The target is a HEAT repeat domain-containing protein from a Planctomycetota bacterium.

Target sequence: MTLGSLVSELVDERSLDALERLTGSRNEEVLEALIEAAGRILADDRSEEVDDDIVERIRDHLVDSRAVGPLTDALSGSPPEAIEFALGCLSEIGDLDAVPPMIAILEGRDPQLREAAAEHLALLTKYDFGQDAKRWREWQQRRIRGLAEQAEEDREDEARLLNLKLRGQNEDADRREGPYR

Starting minibinder sequence: SKAEAKEEIRELKKRAHDILRERVREFLRKLEEARAKGNPELEKLLIERFEKYRPQFREEKKEEVKKVREEHQ

Computed backbone of the complex, before any changes:
Amino acid sequence: MTLGSLVSELVDERSLDALERLTGSRNEEVLEALIEAAGRILADDRSEEVDDDIVERIRDHLVDSRAVGPLTDALSGSPPEAIEFALGCLSEIGDLDAVPPMIAILEGRDPQLREAAAEHLALLTKYDFGQDAKRWREWQQRRIRGLAEQAEEDREDEARLLNLKLRGQNEDADRREGPYR
Amino acid sequence: SKAEAKEEIRELKKRAHDILRERVREFLRKLEEARAKGNPELEKLLIERFEKYRPQFREEKKEEVKKVREEHQ
Repeated sequence: MTLGSLVSELVDERSLDALERLTGSRNEEVLEALIEAAGRILADDRSEEVDDDIVERIRDHLVDSRAVGPLTDALSGSPPEAIEFALGCLSEIGDLDAVPPMIAILEGRDPQLREAAAEHLALLTKYDFGQDAKRWREWQQRRIRGLAEQAEEDREDEARLLNLKLRGQNEDADRREGPYR
Repeated sequence: SKAEAKEEIRELKKRAHDILRERVREFLRKLEEARAKGNPELEKLLIERFEKYRPQFREEKKEEVKKVREEHQ
């Protein structure tokens, strides 16, 4: 059974067997296919309980797999329903690496996607700058600068700890050998 | 009928979305206030309560959709 035929069974026939096989894998191509499948089911809105169940199980699998790469890739190359689905998954995962692609949606032309991106940016970051992409990019820049400053402080702390260890080792060696070397 | 259930479910989902959006706005407003006052214990509590609320709200929405389907069988 090929990946393409499993996806077709899931989307066209709402096959729960296909769903179970696909969600048994964390392979990147399978995760990408699940995002596509969720988008296609959402676009073909039958308002049936099985559709809600399928989409929810795909969402849970992507979140549990922490599929940030496939989900962020979907933000720039997918139909609107798949993009909205991916935004929801990303805000639940909570990985701030998703922020730049979400800001890019705010700079796009689709008003419904801009609204969805703003909502999920707020859920993801815990700040609310609405659809103001400039304000979001300023926030992102400050975040990056803060991380760089913390990394420098961490390196300085590591250097201080290493100097203490080397100094202690040298003091022990000097004591053992004594002054008559 | 199925057509009536489908329309009612669509309206229910729109209402649920609006309710969640308002709850998110309230959460973010309170979080901003806690940050401004330098109250990290309140900030932590607000986040924990909201993150508990999110899955509960999702389950409540699922239950309400299910009731609509059953009413139109």

All structures and binding effects described here come from computation and do not represent experimental results.

The first design mutates both binder helices with K6L+F27I+E51G+R58E. In helix 1, K6 hydrogen-bonds to the backbone of target D45 and F27 rests against target K126; in helix 2, E51 and R58 form salt bridges with target K126 and E92. Once these mutations are in the sequence, predicted affinity is much lower, and no reliable binding mode emerges. Removing both salt bridges, and placing an acid near target E92, may contribute.

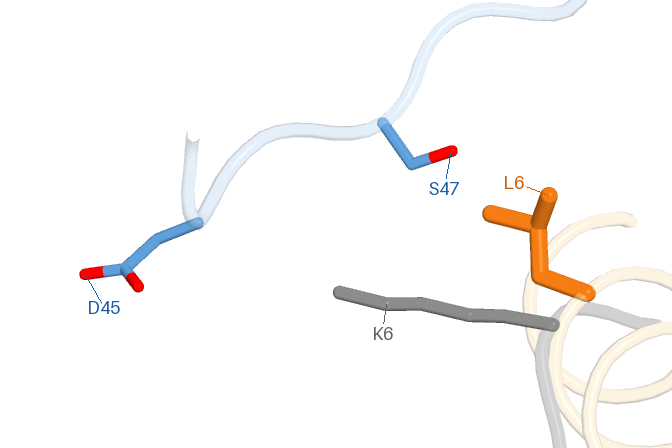
K6L beside target D45 and S47, with the old side chain in gray, the new one in orange and target residues in blue. These views use one predicted model apiece and draw its polar contacts as dashes; the discussion ignores those that don't recur across predictions.

F27L+R69E alters the same phenylalanine and a helix 2 arginine, which hydrogen-bonds to the backbone of target S47 and E48, lies along E48 and E49, and pairs with D52. Taken together, the mutations appear to strongly disfavor binding in the model. The binder cannot be placed with confidence, plausibly because this acidic patch repels glutamate, although F27L may also matter.

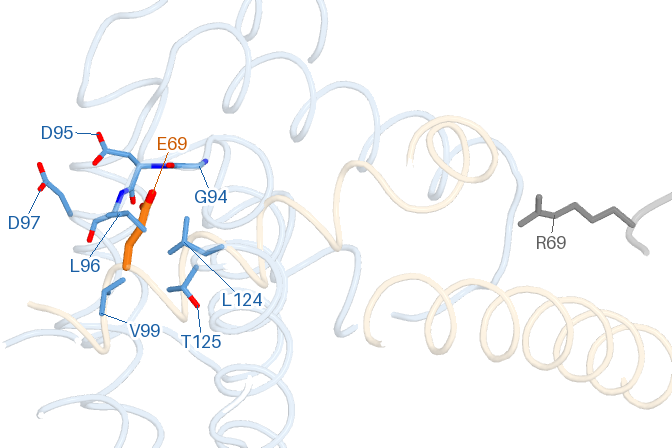
R69E overlaid on the parent pose, with target residues including D95, D97 and L124.

K6E+R69Y replaces two basic residues that bond to the target's D45–E48 loop. The variant gives a predicted affinity loss. E6 only grazes target S47, while Y69 still lies against E48 and E49 but lacks the backbone bonds and the D52 salt bridge. Tyrosine seems to supply bulk without the charge this site favors.

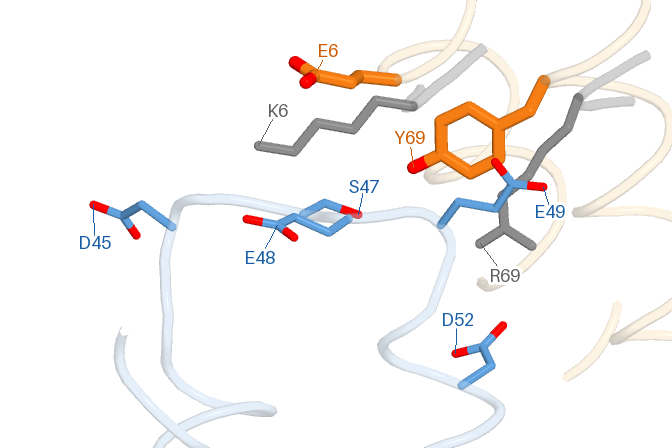
K6E+R69Y near target D45, S47, E48, E49 and D52.

In R10K+L20F, both on helix 1, the original arginine brushes target D45 and the leucine has no persistent partner. Should these mutations be made, recognition of the target is expected to improve greatly. K10 makes only light contact with target D45 and S47, but F20 reaches L123. Covering that hydrophobic side chain with a larger ring is the likelier explanation, though neither mutation is tested alone. This design becomes the parent sequence.

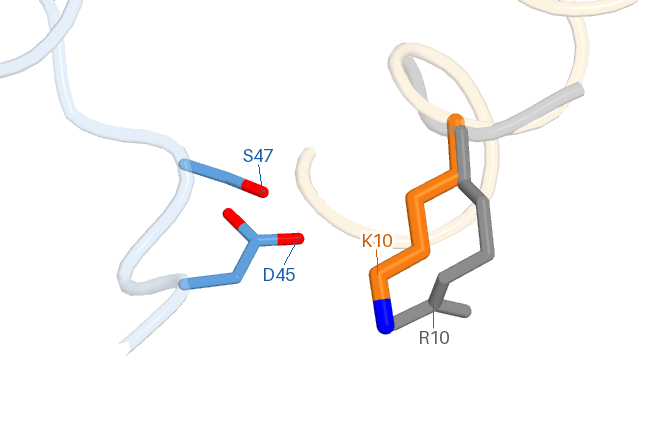
R10K beside target D45 and S47.

Binding is next evaluated for K6N+F27W+R54N+R69E. Binder K6 and R69 hold the target's acidic loop, F27 touches target K126, and R54 in helix 2 sits near that lysine's like charge. The combination severely hurts predicted binding and leaves the pose uncertain. Any relief of repulsion at R54 is evidently insufficient, perhaps because R69 is again reversed in charge and F27 again replaced.

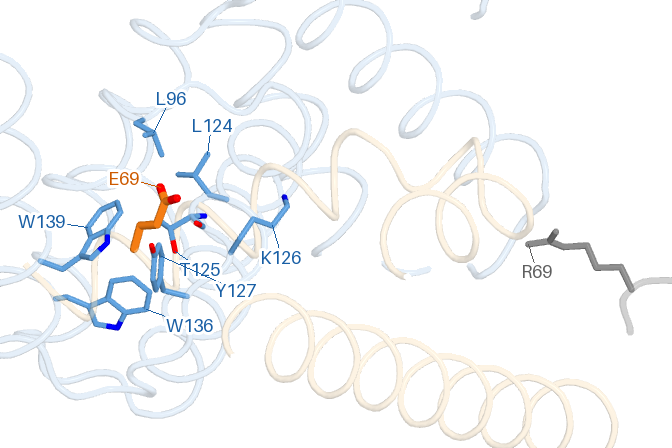
R69E overlaid on the parent pose, with target residues including L124, K126 and W136.

I9V+K37E+K61S+Q73R changes largely uninvolved positions: I9 skims target S47, and the others make no lasting contact. With these mutations in place, predicted affinity is higher. V9, E37 and S61 stay clear of the target, but the C-terminal R73 forms a salt bridge with target E49. Binder K62 also meets target E56, while K6 loses its backbone bond. The added charge pair probably helps, and all four mutations are carried forward.

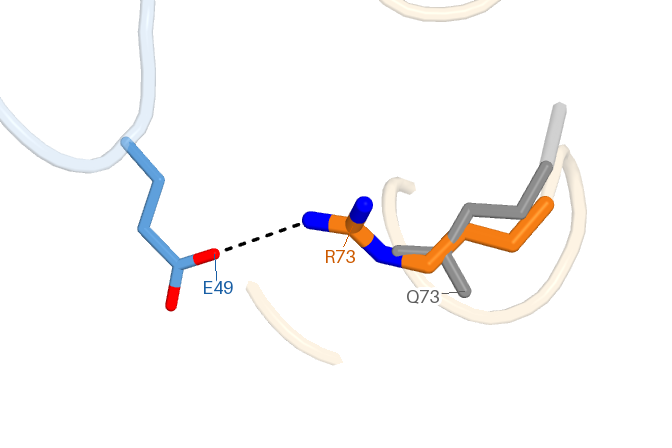
Q73R beside target E49.

L31F+R35A acts late in helix 1, where L31 lies against target K126 and R35 hydrogen-bonds to the K126 backbone and touches Y127. The pair appears to weigh heavily against modelled binding. F31 keeps its contact, but A35 makes none, and the binder's F20 and E51 lose target L123 and K126, respectively. Losing the arginine anchor, or accommodating the larger ring, may shift the helices.

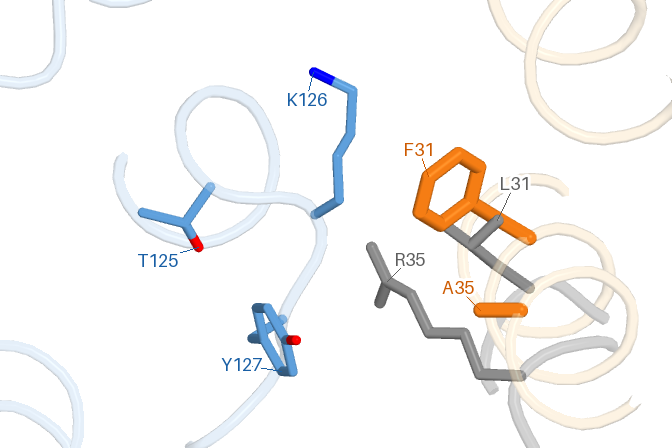
L31F+R35A near target T125, K126 and Y127.

R21K+V24L makes conservative changes in mid-helix 1, where R21 pairs with target E115 and touches E119, and V24 contacts L123. The result is a predicted affinity gain. Both new residues keep those partners. Binder R54 trades a backbone bond to target S91 for contact with L123, and K6 recovers its bond to D45. Leucine may fill the space around L123 better, though lysine could share the credit. The parent sequence takes both mutations.

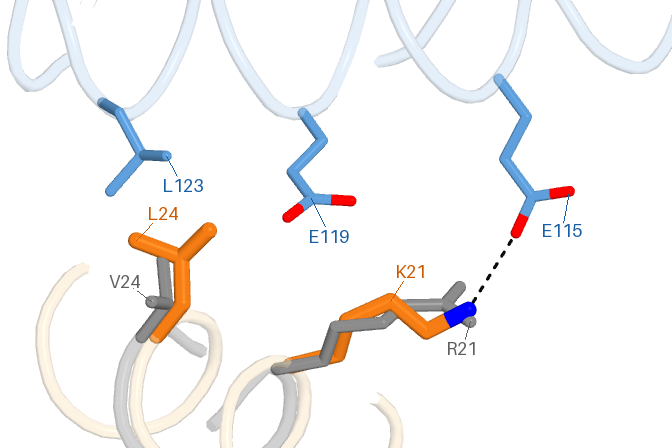
R21K+V24L near target E115, E119 and L123.

R35M+R69Y replaces the arginines that bond to the target backbone at K126 and at S47 and E48. If both are substituted, predicted recognition deteriorates sharply, and the model finds no dependable pose. Neither replacement offers arginine's charge or multiple hydrogen-bond donors, so both ends of the interface probably loosen together.

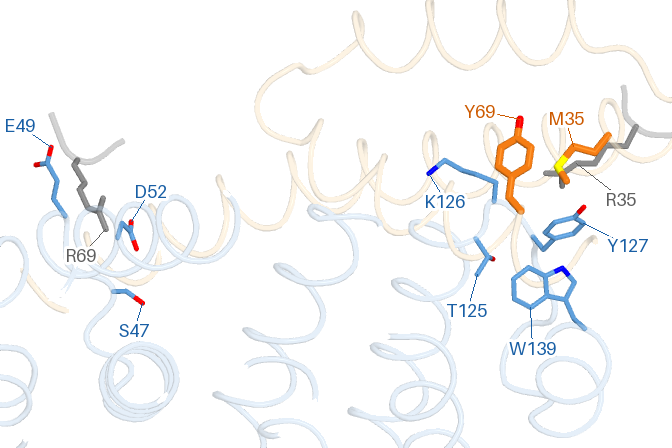
R35M+R69Y overlaid on the parent pose, with target residues including S47, D52, K126 and Y127.

F20R+L28A is evaluated next, exchanging helix 1 residues that cover target L123 and, for L28, K126 and D128. It greatly harms computed binding. R20 finds no stable partner, A28 only brushes target D128, and binder H17 loses its hydrogen bond to target E119. A charged side chain seems ill suited to L123, and alanine is probably too short to replace leucine.

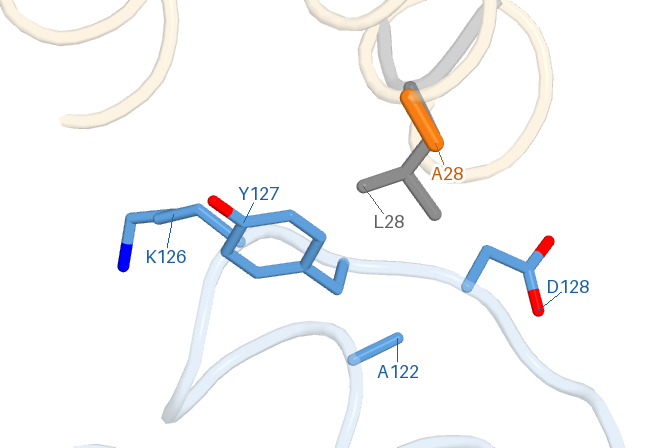
L28A near target A122, K126, Y127 and D128.

H17Y+F27D changes the helix 1 histidine that bonds to target E119 and the phenylalanine against target K126. Once both are introduced, affinity is expected to be far lower. Y17 keeps the hydrogen bond, whereas D27 makes no sustained contact despite its opposite charge to the lysine. This suggests that position 27 needs a nonpolar surface against the hydrocarbon stem of K126.

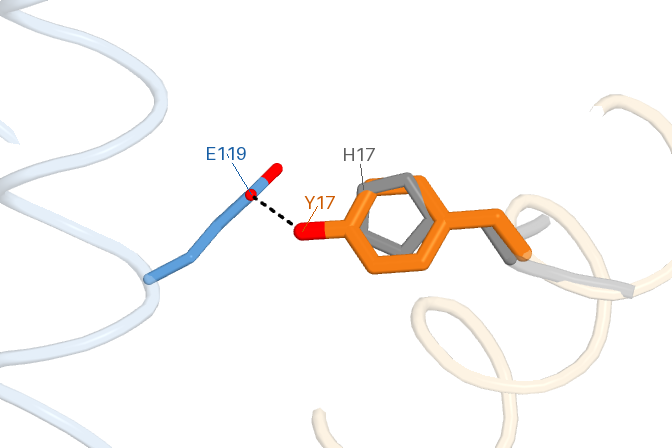
H17Y beside target E119.

K6L+R69K revisits the binder residues at the acidic loop, where K6 now contacts target D45 and R46, and R69 spans S47 to D52. Together they appear to disfavor predicted binding. L6 touches target S47 without hydrogen bonding. K69 retains the D52 salt bridge and E48 backbone bond but loses the bond to S47. Positive charge alone may therefore not reproduce arginine's branched group, although K6L confounds the comparison.

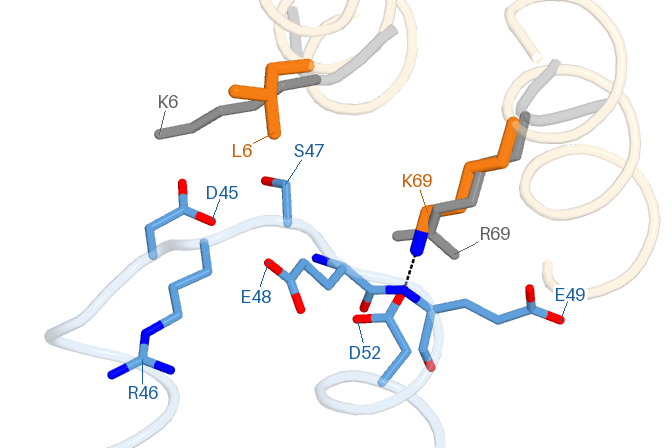
K6L+R69K near target D45 through E49 and D52.

K10A+K13R+H17K+R69Y alters four polar contacts: binder K10 now pairs with target D45, K13 and R69 with D52, and H17 bonds to E119. This variant yields a loss in computed affinity. R13 preserves its salt bridge, but A10 and K17 disengage, and Y69 keeps a backbone bond to target S47 without pairing with D52. Fewer partners for the target's acids probably explain the decline.

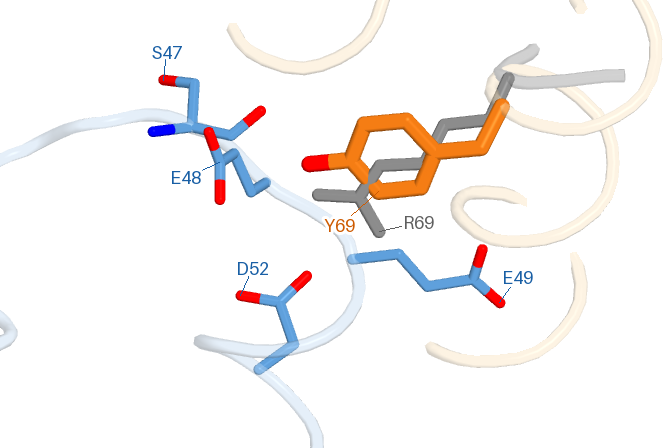
R69Y near target S47, E48, E49 and D52.

K6Q+F27M+R35Y+E59T replaces the binder's contact with target D45, two contacts with target K126, and a helix 2 glutamate close to target E56. Should all four be made, recognition is predicted to worsen greatly, with no trustworthy placement of the binder. Disturbing both F27 and R35 plausibly outweighs any benefit from removing the clash of negative charges.

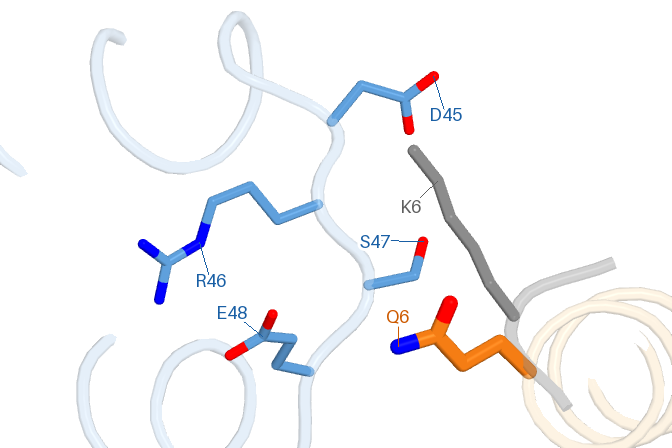
K6Q overlaid on the parent pose, with target D45, R46, S47 and E48.

Evaluation of K2M+K6E concerns the start of helix 1, where K2 grazes target E48 and K6 bonds to the D45 backbone. The pair neither appreciably helps nor hurts predicted binding. M2 makes no regular contact, E6 only skims target S47 and E49, and binder K10 and R69 lose their links to D45 and S47, respectively. The contacts do not explain this tolerance, but it suggests that R69Y accounts for the earlier loss with K6E+R69Y.

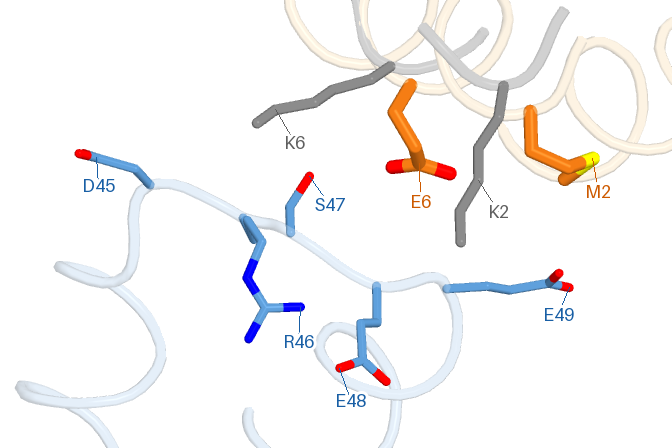
K2M+K6E near target D45 through E49.

F20A+R58W removes the ring on target L123 and the helix 2 arginine that pairs with target E92 beside the like-charged R59. With both mutations present, modelled affinity is much lower. Neither new residue holds a contact with the target. Uncovering L123 and breaking the salt bridge probably both contribute.

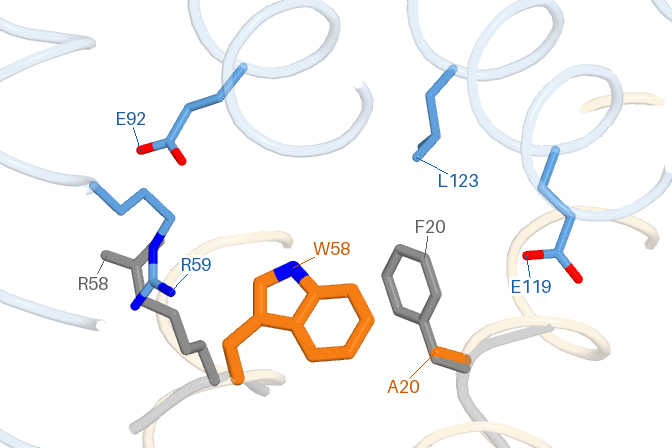
F20A+R58W near target R59, E92, E119 and L123.

The best design overall carries I9V+R10K+L20F+R21K+V24L+K37E+K61S+Q73R. It has a confidently modelled interface and is predicted to bind far better than the starting sequence.

Final sequence: SKAEAKEEVKELKKRAHDIFKERLREFLRKLEEARAEGNPELEKLLIERFEKYRPQFREESKEEVKKVREEHR

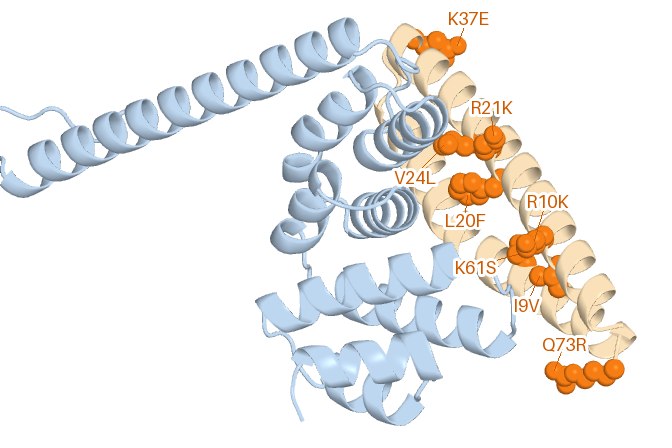
The final complex, with the target in pale blue, the binder in pale orange and side chains that differ from the start as orange spheres.

The predictions favor a binder that combines nonpolar coverage with well-placed positive charges. Target L123 suits large hydrophobic side chains at binder positions 20, 24 and 50, and target K126 suits F27, L28 and L31, with E51 pairing with its charge and R35 bonding to its backbone. The target's acids favor arginine at 69 and basic residues at 10, 13, 21, 58, 62 and 73, with H17 bonding to target E119. Binder positions 2 and 6 seem more permissive.

The changes to avoid are small or charged residues at 20, an acid at 69, and replacement of F27, R35 or R69. Every design that alters one of those three is predicted to bind less well, although each also carries other mutations, so their individual importance remains an inference.